Biochemist: What is the target, and where does the antibody sit on it?

Structural biologist: It is MG141.1, an uncharacterized protein from Mycoplasma genitalium. The site spans its N-terminus, several strands and a helix near the C-terminus. All structures and binding effects here come from prediction, not laboratory measurement.

Biochemist: The target sequence is: MQLITRLCLLTRKHFVKRELLRLVKLDNQLEIDLNQNLKGRGYYLSVFGLKLDKKHLKAVVEKHLKVSCNDAKLTAMITALQQLAQDEKK

The antibody Fv, our initial parent sequence, is: VH: QVQLVQSGAEVKKPGASVKVSCKASGYTFTTYFMNWMRQAPGQGLEWMGWINPLTGYTTYADKFQGRVTFTLDTSISTAYMELSRLRSDDTAVYYCARILILRGRVLDYWGQGTLVTVSS VL: DVVMTQSPLSLPVTLGQPASISCRSSQSLEEDEGYSYLHWYLQKPGQSPQLLIYLASNRFSGVPDRFSGSGSGTDFTLKISRVEAEDVGVYYCMQDLQVSPTFGQGTKLEIK

The two are predicted to dock like this:
């Protein structure tokens, strides 16, 4: 059985899909795709990438997802994802 | 210390609605999805759906679609579940639980439960 | 719809002895990612459930090492190497492979 891998947007390294958070853009808003089943282009983020500097992460996400119209929501999303990555380590 | 504190027990008549609250503390409320479950007396657990408190995005279980509504008051770190058109088989303990998403969609902290009794 | 079947439904155990609980799913819980989407919870008397094991075999933070999970595909096992009084309660397996998670009917562990 082959493991499905995806490129982490933040580190440019490949990870097993299950180890990644999937983001999608729904109606010009970012959403965390809990079940990895929402329609649209998915962007994958690793725990390791989420430990990087917040300003760098925000810039990378803005560049690839083109979400400039609601900067405050993007900042809140990045902050939440970083906190989630910190808290979910065993 | 993460805590989820739910509203008290309720007694309702068939056809009424109930709204259960779940107040979070010990973590940033908007960071984690909130799950809603129920457990009928002497029965197993039944999933009702979840909400992302950061965005308001919801998913309801098919069985409850059209009768359940999840809402939020982020200013007081509180999630709500409202179930309408109650029937006697809606008698159950209702739970909120926080979802972890990086290691499966597991429920790491649960509220204490809210008994809702629907009797004619 | 994934049906989760546990056995036994009632499990009386002598303190200090091992216990084993089986969980079987109606379809494979292993996806192309190489993970089994099977989790174990314990509901102690009068309490809400608590997470024990995630992804078949990983102990959650704070769970004693006397608890272990194993299995893959459709057959999963939770083992307690030495049962203690605090282990009394109802054990549930849960799958989250599908959008709608489902639970087994529960296994009530009691001290005899």
């Amino acid at each position: 059985m082959q493991l499905i891998t995806r490129l982490c947007l933040l580190t440019r390294k490949h990870f097993v899909k299950r180890e990644l958070l999937r983001l999608v853009k729904l109606d010009n808003q970012l959403e965390i795709d809990l079940n990895q089943n929402l329609k649209g282009r998915g962007y994958y983020l690793s725990v390791f990438g989420l430990k990087l500097d917040k300003k760098h992460l925000k810039a990378v996400v803005e560049k690839h997802l083109k979400v400039s119209c609601n900067d405050a929501k993007l900042t809140a999303m990045i902050t939440a994802l970083q906190q989630l990555a910190q808290d979910e380590k065993k | 210390q993460v805590q989820l504190v739910q509203s008290g027990a309720e007694v309702k008549k068939p056809g009424a609605s109930v709204k259960v609250s779940c107040k979070a503390s010990g973590y940033t409320f908007t960071t984690y999805f909130m799950n809603w479950m129920r457990q009928a007396p002497g029965q197993g657990l039944e999933w009702m759906g979840w909400i992302n408190p950061l965005t308001g995005y919801t998913t309801y279980a098919d069985k409850f679609q059209g009768r359940v509504t999840f809402t939020l008051d982020t200013s007081i770190s509180t999630a709500y579940m409202e179930l309408s058109r109650l029937r006697s088989d809606d008698t159950a303990v209702y739970y909120c639980a926080r979802i972890l998403i990086l290691r499966g969609r597991v429920l790491d902290y649960w509220g204490q439960g809210t008994l809702v009794t629907v009797s004619s | 719809d994934v049906v989760m079947t546990q056995s036994p439904l009632s499990l009386p155990v002598t303190l200090g002895q091992p216990a084993s609980i089986s969980c079987r799913s109606s379809q494979s819980l292993e996806e192309d990612e190489g993970y089994s989407y099977l989790h174990w919870y314990l509901q102690k008397p009068g309490q809400s459930p608590q997470l024990l094991i995630y992804l078949a075999s990983n102990r959650f933070s704070g769970v004693p090492d006397r608890f272990s999970g194993s299995g893959s595909g459709t057959d999963f096992t939770l083992k307690i190497s030495r049962v203690e009084a605090e282990d009394v309660g109802v054990y549930y397996c849960m799958q989250d492979l599908q959008v709608s998670p489902t639970f087994g009917q529960g296994t009530k562990l009691e001290i005899k």

Numbering runs sequentially along each chain, without an antibody scheme. What happens with asparagine in place of heavy-chain Tyr57 and leucine in place of light-chain Glu30?

Structural biologist: Predicted binding is weaker. In CDR-H2, the tyrosine lies against target Leu26, Glu31 and Leu38; the smaller asparagine hydrogen-bonds to Glu31 but loses the leucines. In CDR-L1, leucine only grazes target Met1, which the glutamate rests against. Either loss could matter.

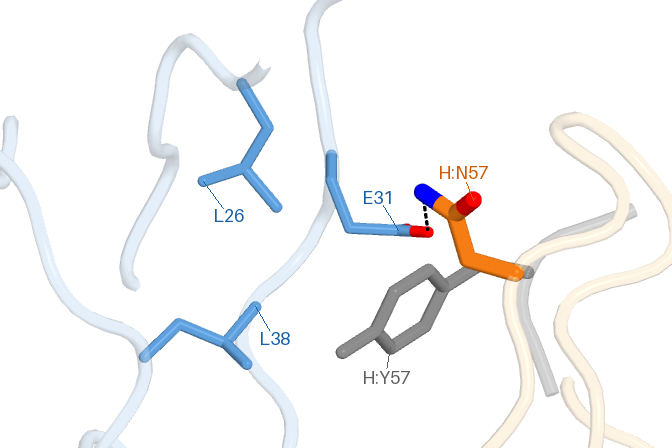
Asparagine in place of heavy-chain Tyr57, with the old side chain gray, the new one orange, and target Leu26, Glu31 and Leu38 blue. The close-ups each come from a single predicted structure, whose polar contacts are dashed; the discussion ignores those that don't recur across predictions.

Biochemist: What about valine in place of heavy-chain Ile101 and tryptophan in place of light-chain Tyr35?

Structural biologist: That scores about level with the parent sequence, which stays. In CDR-H3, valine preserves isoleucine's hydrophobic contacts with target Leu21, Leu34 and Leu84. Tryptophan still touches target Glu19, but lacks tyrosine's hydrogen bond to it and its contact with Arg18.

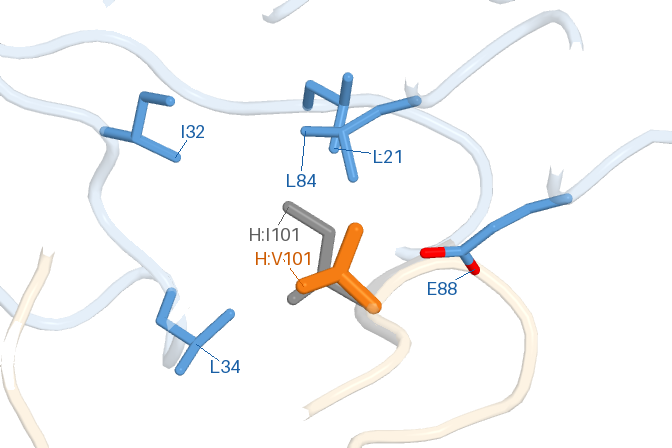
Valine in place of heavy-chain Ile101, near target Leu21, Leu34 and Leu84.

Biochemist: And valine in place of heavy-chain Thr31, with threonine in place of light-chain Gly34?

Structural biologist: The pair is expected to enhance affinity, and both edits enter the parent sequence. Valine, in CDR-H1, adds target Ala80 to the existing contacts with Gln83 and Leu84. Light-chain position 34 only brushes the target before and after. Neither edit can be credited separately.

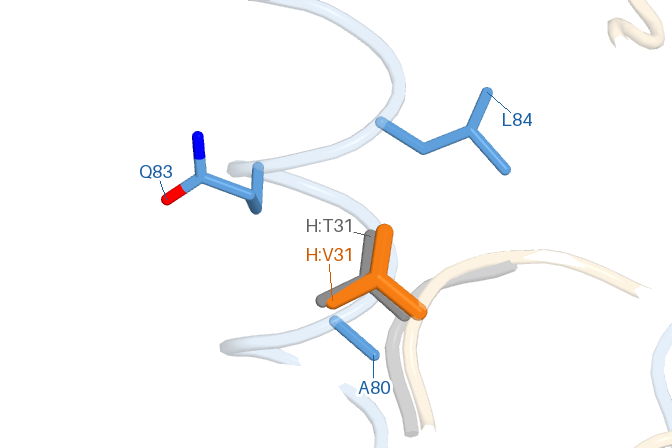
Valine in place of heavy-chain Thr31, beside target Ala80, Gln83 and Leu84.

Biochemist: How does the heavy chain fare with serine in place of Val31 and arginine in place of Tyr57?

Structural biologist: It comes out far behind in the prediction. Serine hydrogen-bonds to the backbone of target Ala80 but loses Leu84, while arginine keeps target Glu31 and loses Leu26 and Leu38. Reduced hydrophobic contact in both loops is a plausible cause.

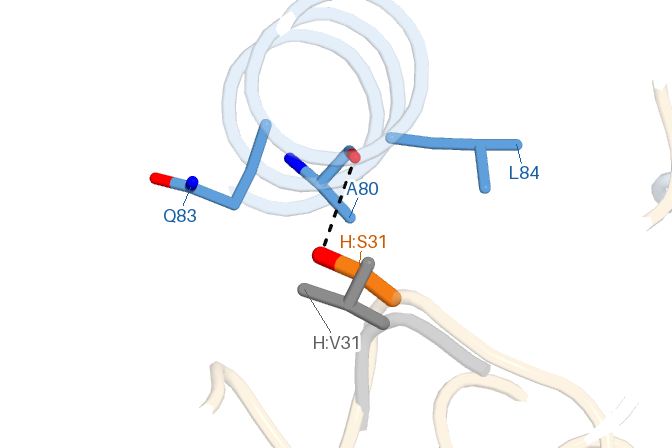
Serine in place of heavy-chain Val31, beside target Ala80, Gln83 and Leu84.

Biochemist: Take threonine in place of heavy-chain Val31, aspartate in place of light-chain Glu33 and threonine in place of light-chain Asp96. What follows?

Structural biologist: This trial scores slightly above the parent sequence and replaces it. Heavy-chain Thr31 gives up target Ala80, and light-chain position 33 shifts from target Met1 to Leu3. Position 96, in CDR-L3, exchanges a faint contact with target Arg18 for one with Asn35. These contacts do not clearly explain the small gain.

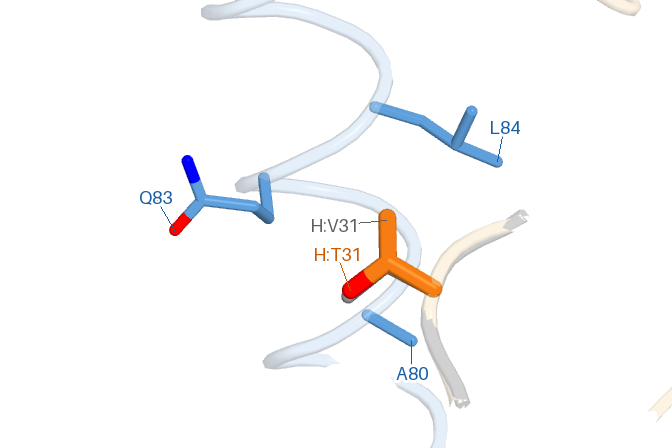
Threonine in place of heavy-chain Val31, beside target Ala80, Gln83 and Leu84.

Biochemist: What of valine in place of heavy-chain Ile101, now with isoleucine in place of light-chain Glu30?

Structural biologist: By the model, that is less likely to bind. Valine again preserves the contacts of Ile101, and light-chain position 30 merely skims target Gln2 instead of Met1. The contacts leave the drop unexplained.

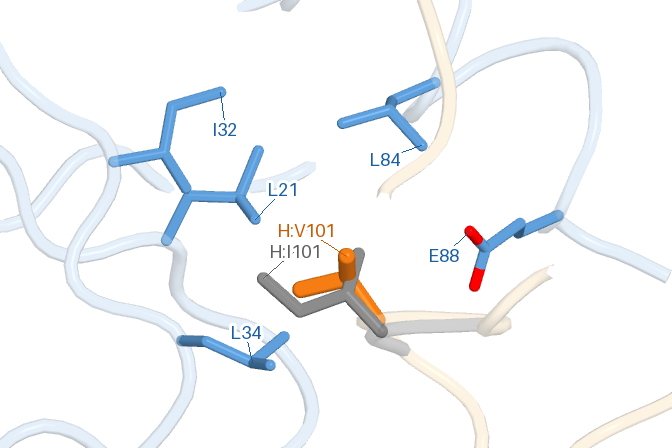
Valine in place of heavy-chain Ile101, near target Leu21, Leu34 and Leu84.

Biochemist: Suppose we have lysine in place of heavy-chain Tyr57, leucine in place of light-chain Asp33 and glutamine in place of light-chain Thr34?

Structural biologist: Predicted binding is about the same, so none is kept. Lysine loses target Leu26, and leucine has no stable partner where aspartate meets target Leu3. Glutamine, however, reaches target Ile4 and Val16, which may offset those losses.

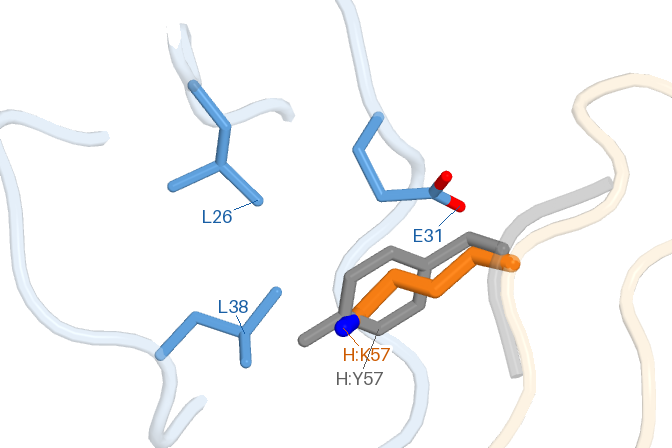
Lysine in place of heavy-chain Tyr57, near target Leu26, Glu31 and Leu38.

Biochemist: And arginine in place of heavy-chain Tyr32, with glycine in place of light-chain Thr34?

Structural biologist: Together they are expected to reduce affinity. The CDR-H1 tyrosine touches target Leu84, Asp87 and Glu88 and hydrogen-bonds to Asp87. Arginine forms a salt bridge with Glu88 but lets go of the others. Glycine leaves the faint contact with target Leu3 unchanged, though it might loosen its loop.

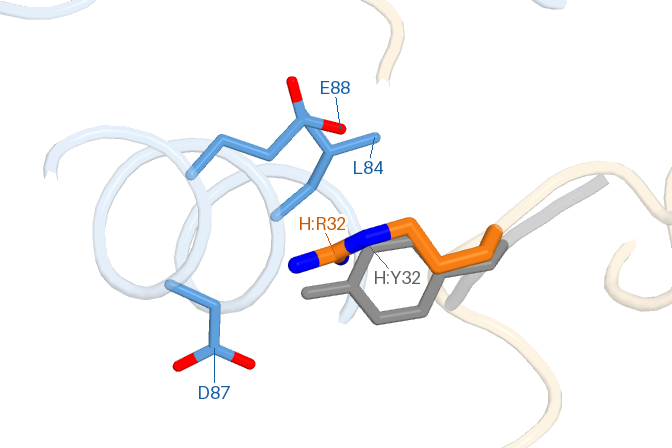
Arginine in place of heavy-chain Tyr32, beside target Leu84, Asp87 and Glu88.

Biochemist: What about arginine in place of Tyr57 and leucine in place of Ile101, both heavy-chain edits?

Structural biologist: They score below the parent sequence. Arginine retains target Leu26 and Glu31 but loses Leu38. Leucine has the same partners as isoleucine; its different branching might fit less well, but the trial does not isolate that.

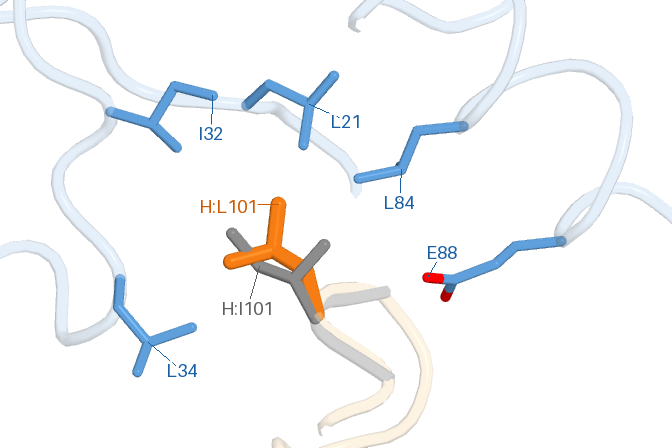
Leucine in place of heavy-chain Ile101, near target Leu21, Leu34 and Leu84.

Biochemist: How about lysine in place of heavy-chain Tyr32 and aspartate in place of light-chain Glu31?

Structural biologist: Predicted binding is stronger, and this becomes the parent sequence. Lysine gives up target Leu84 but forms salt bridges with both Asp87 and Glu88, whereas arginine in the earlier trial reaches only Glu88. Aspartate keeps glutamate's salt bridge to target Lys17 and also nestles against it. Better charge pairing at either spot could be responsible.

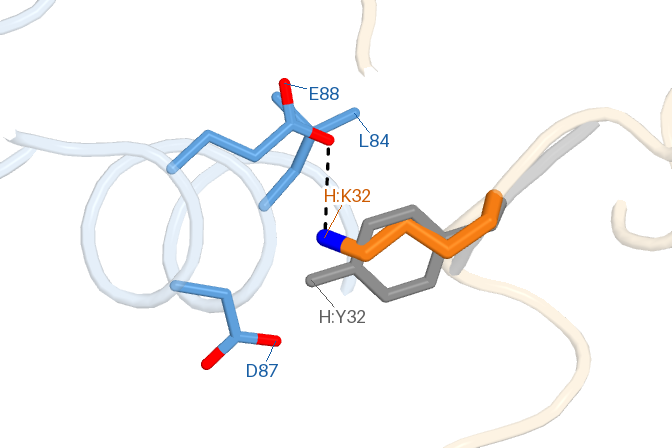
Lysine in place of heavy-chain Tyr32, beside target Leu84, Asp87 and Glu88.

Biochemist: From there, what does arginine in place of heavy-chain Tyr57 do alongside valine in place of light-chain Glu30?

Structural biologist: The prediction hardly moves, and the parent sequence stands. Arginine loses target Leu38 but gains a salt bridge to Glu31. Valine cannot make the side-chain hydrogen bond that glutamate now offers the backbone of target Met1. Gain and loss may cancel.

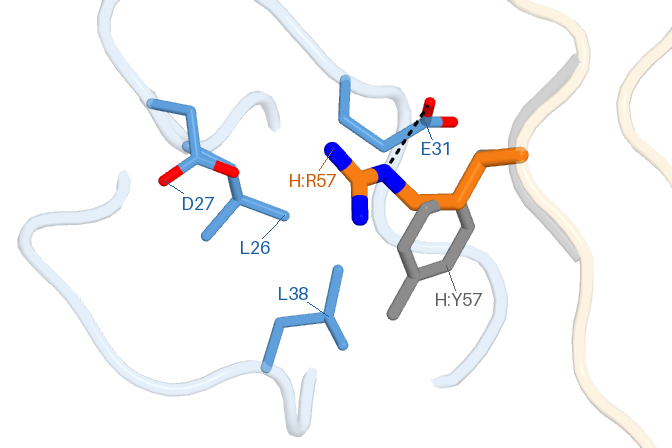
Arginine in place of heavy-chain Tyr57, near target Leu26, Asp27, Glu31 and Leu38.

Biochemist: And lysine in place of heavy-chain Leu102, with tyrosine in place of light-chain Asp31?

Structural biologist: That is far less likely to bind, by the model. Leu102, in CDR-H3, sits among target Leu21, Val47, Leu84, Ala85 and Glu88, while Asp31 pairs with target Lys17. The edited antibody cannot be placed reliably, so its contacts are unknown. Burying a charge in a largely nonpolar pocket is probably costly, and removing the salt bridge may contribute.

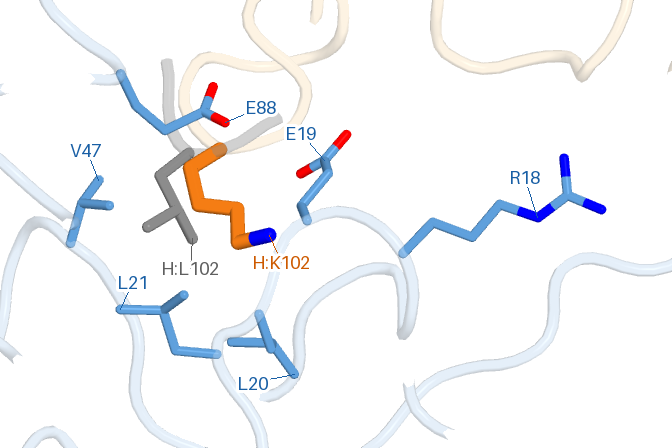
Lysine in place of heavy-chain Leu102, with target Arg18, Leu21, Val47 and Glu88.

Biochemist: In the heavy chain, what about asparagine in place of Thr31, threonine in place of Leu100 and tryptophan in place of Leu102?

Structural biologist: Predicted binding is much weaker. In the parent sequence, Thr31 meets target Ala80 and Gln83, Leu100 leans on target Glu88, and Leu102 occupies its pocket. No trustworthy arrangement emerges after the edits. Tryptophan may be too bulky there, though the other edits could share the blame.

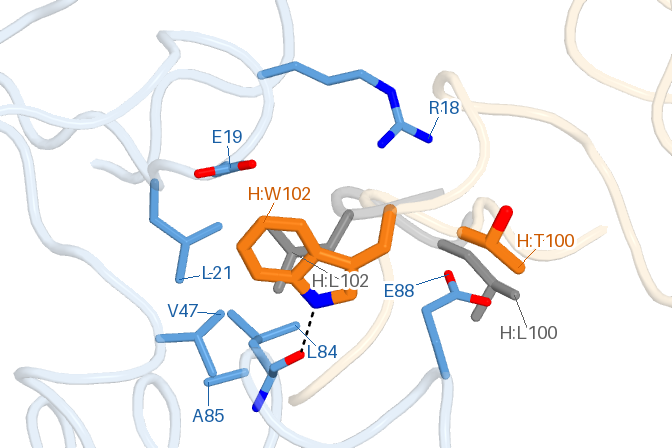
Tryptophan in place of heavy-chain Leu102 and threonine in place of heavy-chain Leu100, with target Leu21, Val47, Leu84, Ala85 and Glu88.

Biochemist: What comes of arginine in place of heavy-chain Tyr57 with threonine in place of light-chain Val99?

Structural biologist: Expected affinity is essentially unchanged, and neither edit is carried forward. Arginine keeps only target Glu31 among tyrosine's partners. In CDR-L3, threonine trades valine's contact with target Asn35 for a hydrogen bond to Asn37.

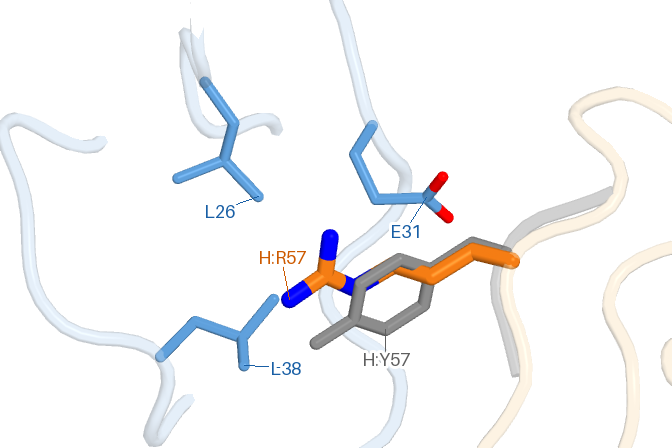
Arginine in place of heavy-chain Tyr57, near target Leu26, Glu31 and Leu38.

Biochemist: And in the light chain, leucine in place of Asp31 with aspartate in place of Leu55?

Structural biologist: That comes out behind in the prediction. Leucine forfeits the salt bridge to target Lys17 and only grazes Met1, while aspartate, in CDR-L2, loses the contact with target Arg18. Heavy-chain Ile101 and Leu102 also lose target Leu21 and Val47 respectively, so the cost may extend beyond the edited loops.

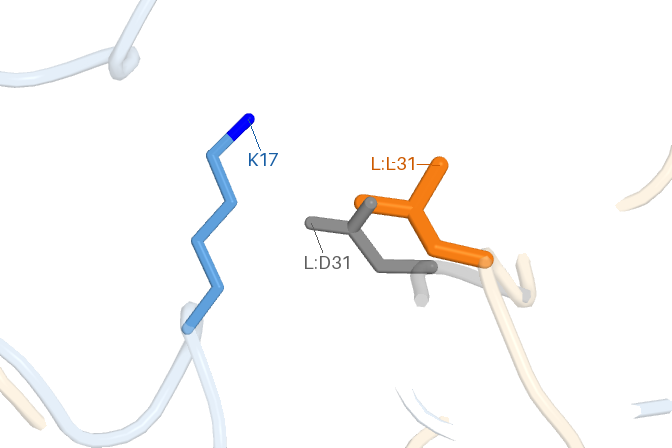
Leucine in place of light-chain Asp31, with target Lys17.

Biochemist: Which design is best overall?

Structural biologist: The one with heavy-chain Lys32 and light-chain Asp31, Asp33, Thr34 and Thr96, with heavy-chain position 31 back at threonine. Its predicted binding is far stronger than the starting design's, and its interface is modelled with confidence.

Its sequence is: VH: QVQLVQSGAEVKKPGASVKVSCKASGYTFTTKFMNWMRQAPGQGLEWMGWINPLTGYTTYADKFQGRVTFTLDTSISTAYMELSRLRSDDTAVYYCARILILRGRVLDYWGQGTLVTVSS VL: DVVMTQSPLSLPVTLGQPASISCRSSQSLEDDDTYSYLHWYLQKPGQSPQLLIYLASNRFSGVPDRFSGSGSGTDFTLKISRVEAEDVGVYYCMQTLQVSPTFGQGTKLEIK

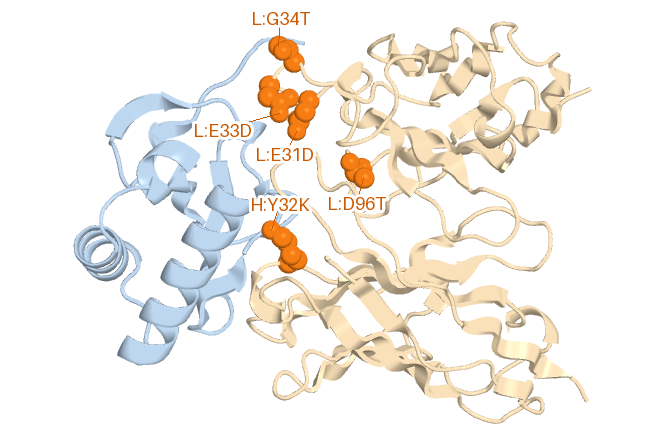
The whole final complex, with the target pale blue, the antibody pale orange and side chains that differ from the start as orange spheres.

Biochemist: So what does this target want from a binder?

Structural biologist: The predictions favor a hydrophobic center flanked by complementary charges, although the edits come in groups, so individual roles are inferred. Heavy-chain Ile101 and Leu102 supply medium-sized aliphatic side chains to the patch around target Leu21, Leu34, Val47 and Leu84. Heavy-chain Phe33 and Trp50, never varied, also cover target Leu34. Around that center, the favored design sets heavy-chain Lys32 against target Asp87 and Glu88, and light-chain Asp31 against target Lys17.

Elsewhere, tolerance depends on context. Heavy-chain position 57 sometimes accepts arginine or lysine, and position 101 sometimes valine, but no trial replacing Tyr57 or Ile101 comes out ahead. Nor does any with a hydrophobic residue at light-chain position 30. The predictions argue against removing the negative charge at light-chain position 31, against pairing heavy-chain Ser31 with Arg57, and above all against charge or great bulk at heavy-chain position 102.